Client: The target is bacterial DNA-3-methyladenine glycosylase II, possibly just one domain of it, and the binder is a 71-residue minibinder.

Target sequence: MIFKLKFSRKEEYLRQRDKKLKKIIDANGHIPFKPNRKNQFDSLVWIVTSQFISTKAADSIFENIRKKFNCEFLDEKYFKNLNIDDIKKLGLNTNKAKTIKEISELFISESFEDLANLNDDDLRDTLLKIFGIGPWSLNMFEIFCVGKLDIFTSKDAGLRLAMKRSGMINLDSNWDTYDDYAAKWSPFRTIASIHLWKFVDG

Starting design: DDDDLTEDEFLDKVEGMTPDEARRKAERYERKARRAGNEDDFFFNFLMAALYYAKAEGLSNADLRRDFFAD

Folding the sequences together gives this model.
């Protein structure tokens, strides 16, 4: 039997597991999950650009950066001869510019093996040593580049906002309460997170 | 048996089904999903359980099309 389904198998699982999440998924419609393991530098630049700003603002800045290089995917070699001030002119603050410069140098020097194929501990150790890369940025890389399906982080303000607005969590709850609620979405917490982000952005 | 049906054949099959019949089918599929040894069998049985539970709760064929099937 092959039914043409409105939602993916993982989205349908989540719709049955959580009625409040079901309302969000139904309103968003199907969201394809297509992690990009091939363009790891491009993914990291997008993640750093996204730090502490809305997804809409981050996407605008990031697409302008791609336009300035006339590329579909950013390449570390484009940054070879740029100093920090040059990178800031792309629309980035000083700390983000420093982070992206360091990442570009690590890719250019071939110090990075295929990050997406590292085991969890080695990936964590490699990324967390980079200036300006913390646990949130590691989790974003795990979702959008590696393609891990069961990632949720209460450190993300957008996810907390979505869960408060949907009535899943009371205001003034500590972050452990968000992690406890999200446990019911396992093993597809990534797919839930993507729908929650869409809910608050759109 | 259900694994050979088209959407229209499935909907025709369940149209006259009583809530009790649908619930018994749903419960069987739920048990199969819990015992599934691979992802494809899990998702097939999970989907079938969801469809039969929805029928048991009184959803019409139009409701099932709207909630589960692509246009």
């Amino acid at each position: 039997m092959i039914f043409k389904l409105k939602f993916s198998r993982k989205e349908e699982y989540l719709r049955q597991r959580d009625k409040k999440l079901k309302k969000i998924i139904d309103a968003n419609g199907h969201i394809p999950f297509k992690p990009n393991r091939k363009n790891q530098f491009d993914s990291l630049v997008w993640i750093v650009t996204s730090q502490f700003i809305s997804t809409k603002a981050a996407d605008s800045i990031f697409e302008n950066i791609r336009k300035k290089f006339n590329c579909e995917f950013l390449d570390e070699k484009y940054f070879k001869n740029l100093n920090i001030d040059d990178i800031k002119k792309l629309g980035l603050n000083t700390n983000k510019a420093k982070t992206i410069k360091e990442i570009s140098e690590l890719f250019i020097s071939e110090s990075f093996e295929d990050l997406a194929n590292l085991n969890d501990d080695d990936l964590r150790d490699t990324l967390l040593k980079i200036f300006g890369i913390g646990p949130w940025s590691l989790n974003m890389f795990e979702i959008f580049c590696v393609g891990k399906l069961d990632i949720f982080t209460s450190k993300d303000a957008g996810l907390r906002l979505a869960m408060k607005r949907s009535g899943m969590i009371n205001l003034d709850s500590n972050w452990d309460t968000y992690d406890d609620y999200a446990a019911k979405w396992s093993p597809f917490r990534t797919i839930a997170s993507i729908h929650l982000w869409k809910f608050v952005d759109g | 048996d259900d694994d050979d049906l088209t959407e229209d054949e499935f909907l025709d099959k369940v149209e006259g089904m009583t809530p009790d019949e649908a619930r018994r089918k749903a419960e069987r599929y739920e048990r199969k999903a819990r015992r599934a040894g691979n992802e494809d069998d899990f998702f097939f049985n999970f989907l079938m359980a969801a469809l039969y539970y929805a029928k048991a709760e009184g959803l019409s064929n139009a409701d099932l099309r709207r909630d589960f099937f692509a246009d």

How does this design sit on the target?

Consultant: The structures and outcomes here are all predictions, with no affinity measurements behind them. The binder lays helix 3 across the target's N-terminal stretch and the helix that follows. Binder F44, L47 and L51 cover target M1, F3 and L5 between them, while binder F42, F46 and A50 cover target Y13 and Q16. Binder F43 rests against target R9 and F188, and binder D40 forms a salt bridge with that arginine.

From helix 1, binder E7 and F10 also meet target F3. Near the binder's C-terminus, F68 and A70 make backbone hydrogen bonds with target K6 and K4, and the F69 between them lies against target F3 and L5. This design is our initial template, the best so far, on which each round's swaps are made.

Client: What happens with E7D and F10D, in binder helix 1?

Consultant: The variant is a far poorer predicted binder, so the template stays. Originally both residues lean on target F3, and binder E7 hydrogen-bonds to the backbone of target K4. With the aspartates, no reliable pose emerges. Shorter reach at position 7 or a charge replacing the ring at 10 could be responsible, but the pair doesn't separate them.

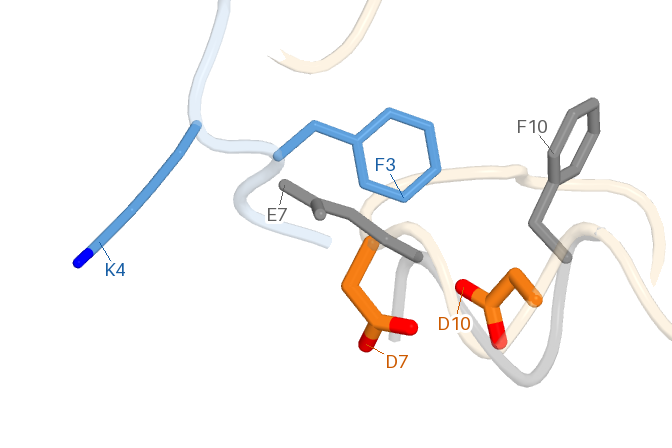
E7D and F10D laid onto the template's pose near target F3 and K4, with old side chains gray, new ones orange and target residues blue. Dashes in these pictures mark polar contacts in a single prediction; only those that persist from model to model count as bonds in the text.

Client: And F43D, in helix 3?

Consultant: It is far inferior by the score and is dropped. Binder F43 lies against target R9 and F188, whereas the aspartate variant cannot be placed with confidence. An acid beside an arginine may look attractive, but this spot probably needs a nonpolar surface to cover the target's ring and the arginine's hydrocarbon stem.

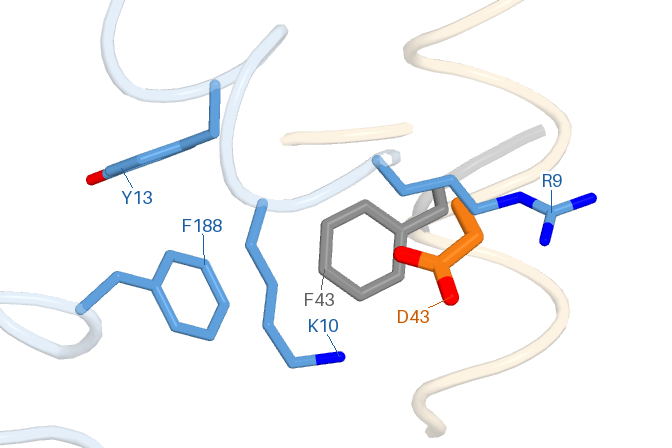
F43D beside target R9, K10, Y13 and F188.

Client: How about F46L in helix 3 with F68W in helix 4?

Consultant: That gives a much poorer predicted binder, and neither swap is kept. Binder F46 covers target Y13 and Q16, and binder F68 touches target E12 while bonding to the backbone of K6. The variant's placement is uncertain. Leucine may cover too little, or tryptophan may be too bulky.

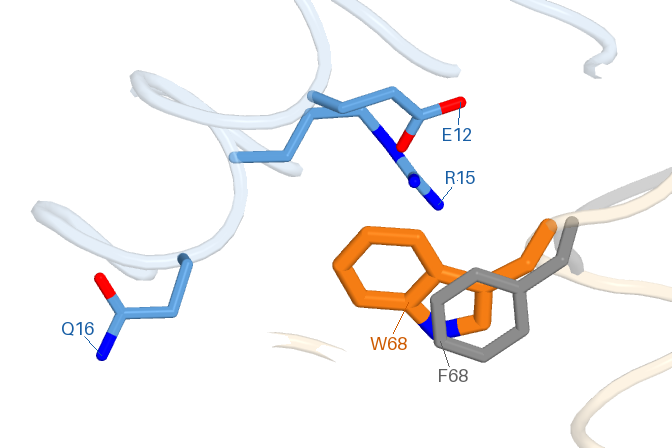
F68W near target E12, R15 and Q16.

Client: What does M48V do, in helix 3?

Consultant: It is about level by the score, so the template keeps methionine. Binder M48 only grazes target M1 and F3, and valine makes no lasting contact. In this template, there seems to be little for a shorter side chain to lose.

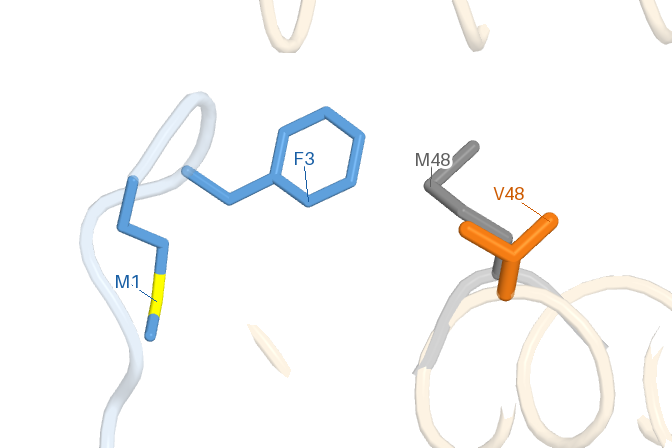
M48V alongside target M1 and F3.

Client: And F44D, on the same helix?

Consultant: This is a better predicted binder and becomes the template. The aspartate rests against target M1, as the phenylalanine did, and binder M48 now settles onto target M1 and F3. Removing the large ring may let that part of the helix fit more closely. Touching a methionine apparently doesn't require a hydrophobic residue here.

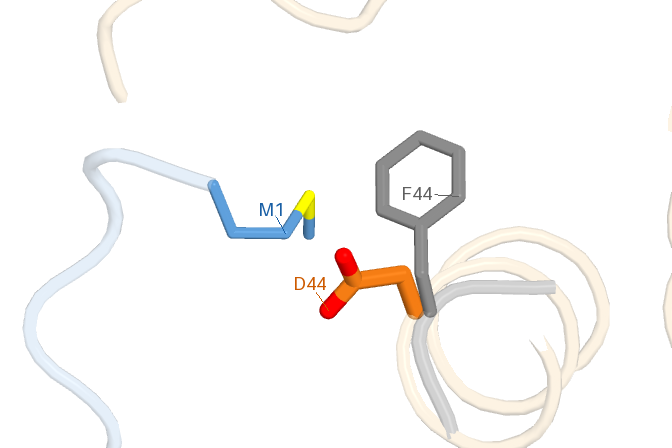
F44D next to target M1.

Client: What about D4L, in the binder's N-terminal loop?

Consultant: Predicted binding is essentially unchanged, and the swap is not carried forward. Aspartate and leucine both merely brush target I2. A hydrophobic side chain presumably gains little when it is hardly buried.

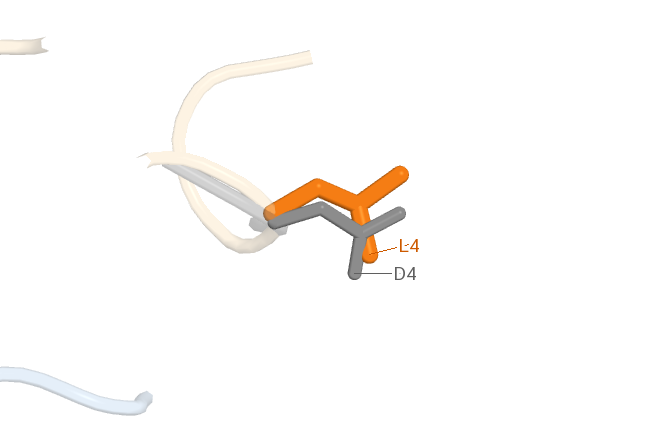
D4L, with no target residue close enough to be drawn.

Client: How does the round with D40W, in helix 3, go?

Consultant: By the score it is far inferior, so D40 stays. The aspartate forms a salt bridge with target R9, and the tryptophan variant has no dependable pose. Tryptophan cannot supply the negative charge and needs much more room, either of which could explain the result.

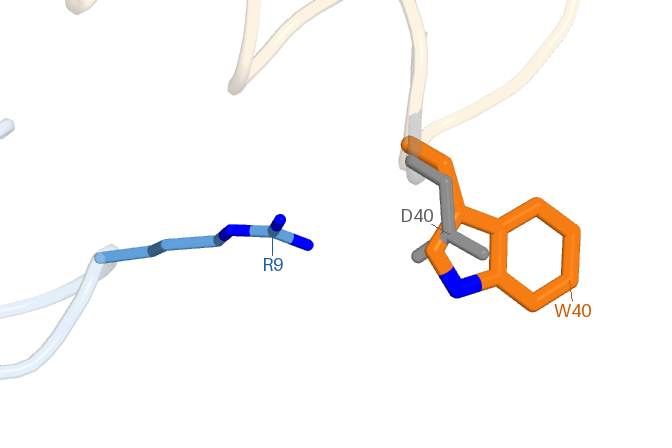
D40W beside target R9.

Client: Suppose helix 3 takes F43Y and L47P together.

Consultant: The result is a far poorer predicted binder, and the template holds. Binder F43 meets target R9 and F188, and binder L47 meets target M1 and L5, but the variant's contacts cannot be trusted. Proline is a natural suspect, since it lacks the backbone NH that a helix uses for hydrogen bonding. The tyrosine could contribute too.

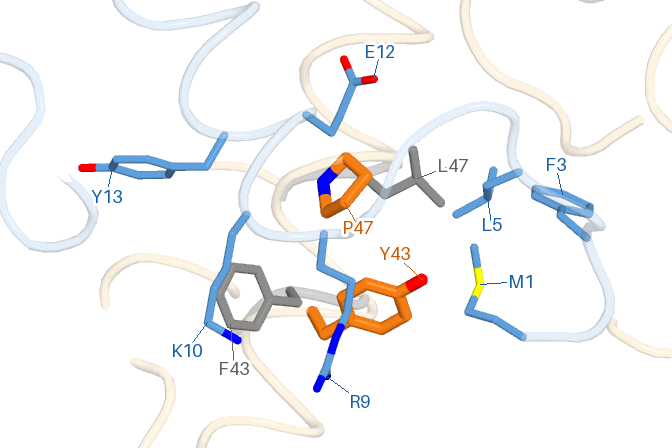
F43Y and L47P laid onto the template's pose, near target M1, L5, R9 and Y13.

Client: And L47K alone?

Consultant: It is far inferior by the score and is set aside. Leucine nestles against target M1 and L5, both nonpolar, while lysine leaves the binder without a convincing position. The likely cost is burying a charged group that would rather stay in water.

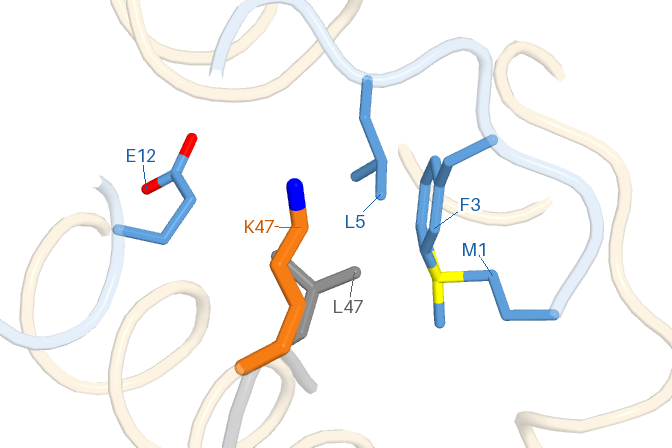
L47K among target M1, F3, L5 and E12.

Client: What comes of D3L and L5D, both in the binder's N-terminal loop?

Consultant: The pair is superior by the score, and both join D44 in the template. Binder D3 only skims target M1 by this stage, and leucine skims M1 and I2. Binder position 5 stays in faint contact with target I2 and F3, while binder M48 loses its packing against target F3. These contacts don't explain the gain, and neither swap can take sole credit.

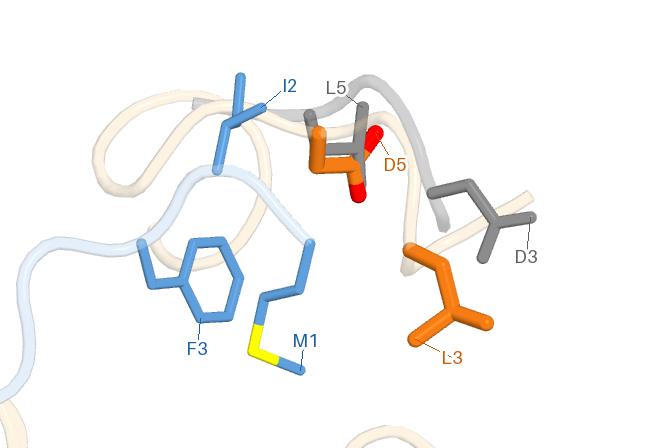
Binder swaps D3L and L5D near target M1, I2 and F3.

Client: What about D44F with A50L, in helix 3?

Consultant: That makes a much poorer predicted binder, so neither is adopted. In the current template, binder D44 both touches target M1 and forms a salt bridge with target R9. Phenylalanine keeps only the M1 contact. Binder L50 meets target Q16 as alanine did. Elsewhere, target M1 gains a backbone hydrogen bond with binder L3 but loses binder M48. Losing the acid fits the earlier preference for D44, though extra bulk at 50 may also matter.

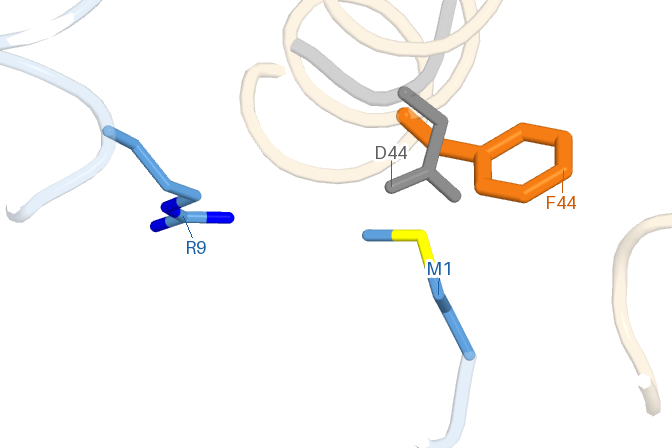
D44F beside target M1 and R9.

Client: And two tyrosines in helix 3, F43Y and F46Y?

Consultant: They are far inferior by the score, and the template is unchanged. Binder position 43 still meets target R9 and F188, and position 46 still meets target Y13 and Q16, so the contacts offer no explanation. Possibly one of the added hydroxyls is shielded from water without finding a hydrogen-bond partner.

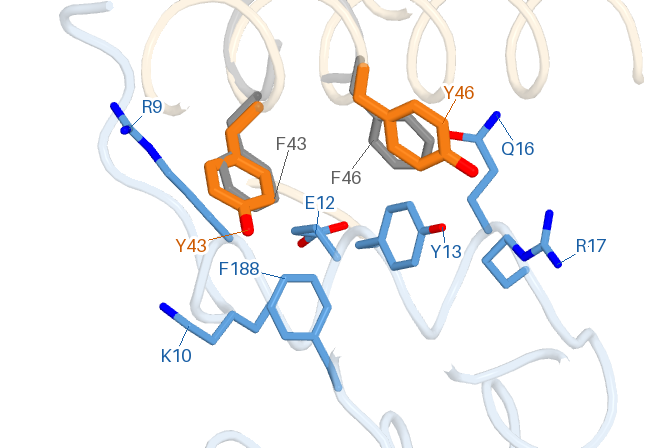
F43Y and F46Y with target R9, Y13, Q16 and F188.

Client: How do L3M in the loop and M48K in helix 3 fare?

Consultant: They yield a poorer predicted binder and are not kept. Binder L3 lightly touches target M1 and I2, while methionine brushes only M1. Binder M48 rests on target M1, but lysine gives that up and just grazes target F3. A charge may suit this nonpolar edge badly, although the loop swap could share the blame.

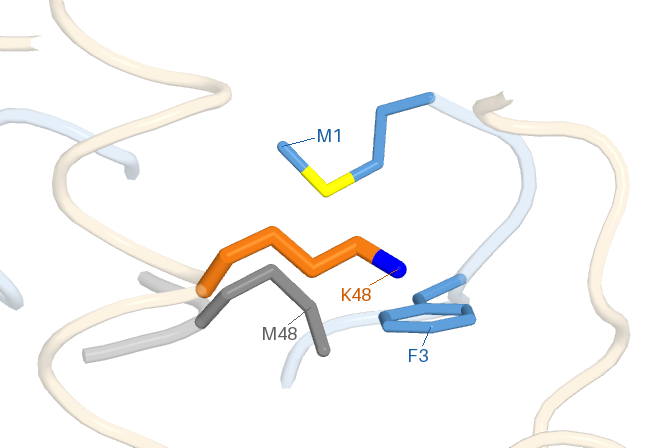
M48K near target M1 and F3.

Client: What does F68E do, in helix 4?

Consultant: The variant is far inferior by the score, so F68 remains. The ring lies against target E12 while its backbone pairs with target K6. With glutamate, no trustworthy arrangement appears. I would infer that losing the ring and putting a negative charge beside target E12 unsettles this segment, even though glutamate could make the same backbone bond.

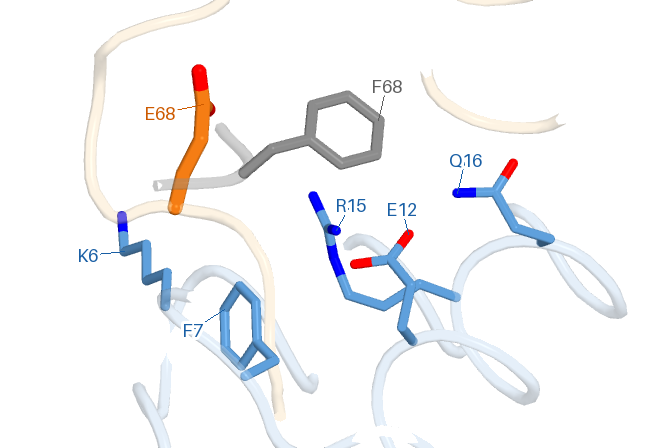
F68E laid onto the template's pose, near target K6, E12, R15 and Q16.

Client: And L3N in the loop with D44M in helix 3?

Consultant: This one is a poorer predicted binder, and the template stands. Asparagine at binder position 3 gains a backbone hydrogen bond with target M1, where leucine had only faint contact, and binder M48 picks up target F3. Binder M44 still touches target M1 but cannot form the salt bridge to target R9. That loss may outweigh the added contacts.

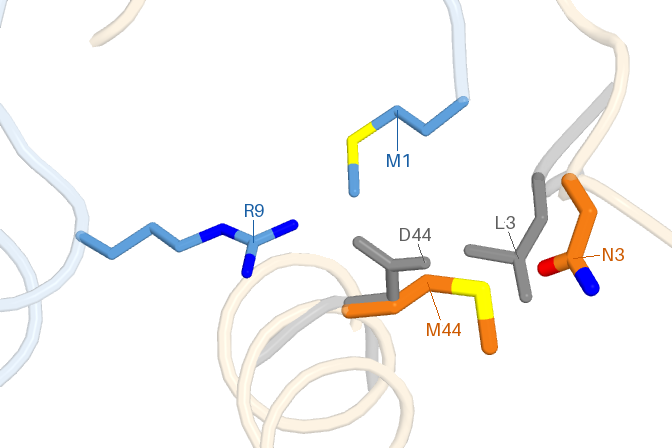
D44M and L3N with target M1 and R9.

Client: What happens with F43L and L47V, in helix 3?

Consultant: Together they are superior by the score, and both enter the template. Binder L43 keeps target R9 and F188 and adds K10. Binder V47 keeps target M1 and L5 and adds R9 and E12. Binder E39 now forms a salt bridge with target K10 and leans on target F188, while binder L3 settles against target M1. Smaller side chains that remain nonpolar may let the helix seat more closely, but their separate contributions are unknown.

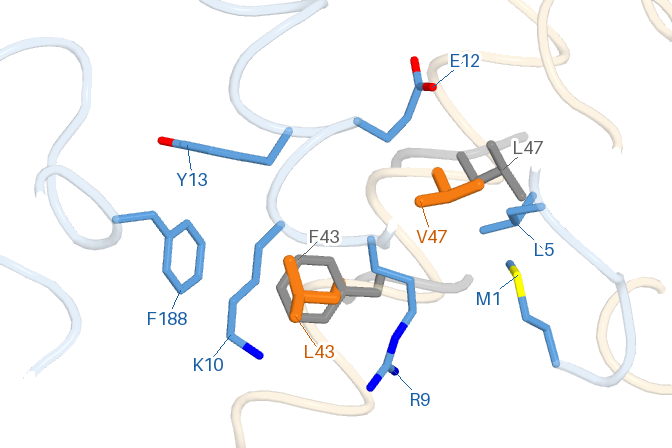
F43L and L47V among target M1, L5, R9, K10, E12 and F188.

Client: How about R66W and F68H, in helix 4?

Consultant: They make a far poorer predicted binder and are discarded. Binder R66 and F68 both hydrogen-bond with target K6, and the phenylalanine also covers target E12. The variant cannot be positioned reliably. Histidine is smaller and more polar than phenylalanine, while tryptophan replaces a flexible, charged side chain with a rigid ring system. Either might disturb the pairing.

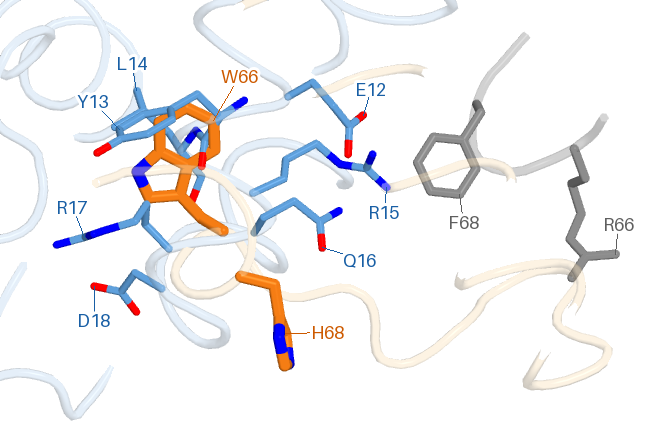
R66W and F68H laid onto the template's pose, near target E12, R15 and Q16.

Client: And D5Y in the binder's loop with D44L in helix 3?

Consultant: By the score the pair is far inferior, so neither carries forward. Binder position 5 hardly reaches target I2 and F3 either way. Binder L44 still touches target M1, but lacks the aspartate's hydrogen bond to the M1 backbone and its salt bridge with target R9. Binder D40 also loses its bridge to R9, and binder L3 and M48 lose their packing on target M1. This suggests that D44 helps organize its neighbours, though the tyrosine's effect isn't isolated.

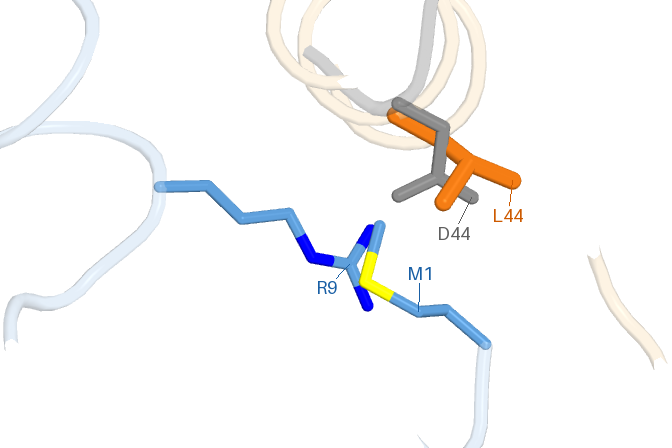
D44L next to target M1 and R9.

Client: Which design ranks highest overall?

Consultant: The template carrying D3L, L5D, F43L, F44D and L47V. It is a far better predicted binder than the start, and its interface is modelled with confidence.

Final design: DDLDDTEDEFLDKVEGMTPDEARRKAERYERKARRAGNEDDFLDNFVMAALYYAKAEGLSNADLRRDFFAD

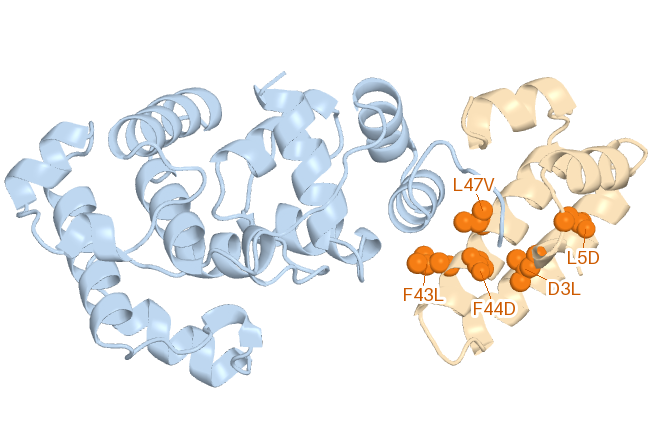
The whole final complex, with the target pale blue, the binder pale orange and side chains that differ from the start as orange spheres.

Client: So what does this target want from a binder?

Consultant: The predictions favor a nonpolar face on helix 3 with well-placed acids beside it. Binder positions 43 and 47 do best as a modestly sized hydrophobic pair, leucine and valine, spanning target M1, L5, R9 and F188. Binder D40 and D44 pair with target R9, and binder E39 with target K10.

The favored design also keeps binder F42 and F46 against target Y13, a small A50 against target Q16, and binder E7, F10, M48, L51 and F69 around target F3. Binder F68 and A70 pair with the target's backbone at K6 and K4, and every variant replacing F68 fares much worse. Several of these positions are never varied alone, or at all, so their needs are less certain. The binder's L3 and D5 are favored together, for unclear reasons.

The predictions argue against aspartate at binder position 43, lysine at 47, glutamate at 68, and hydrophobic replacements for the acids at 40 and 44. On the evidence of paired swaps only, they also discourage proline within helix 3, tyrosines at 43 and 46, and aspartates at 7 and 10.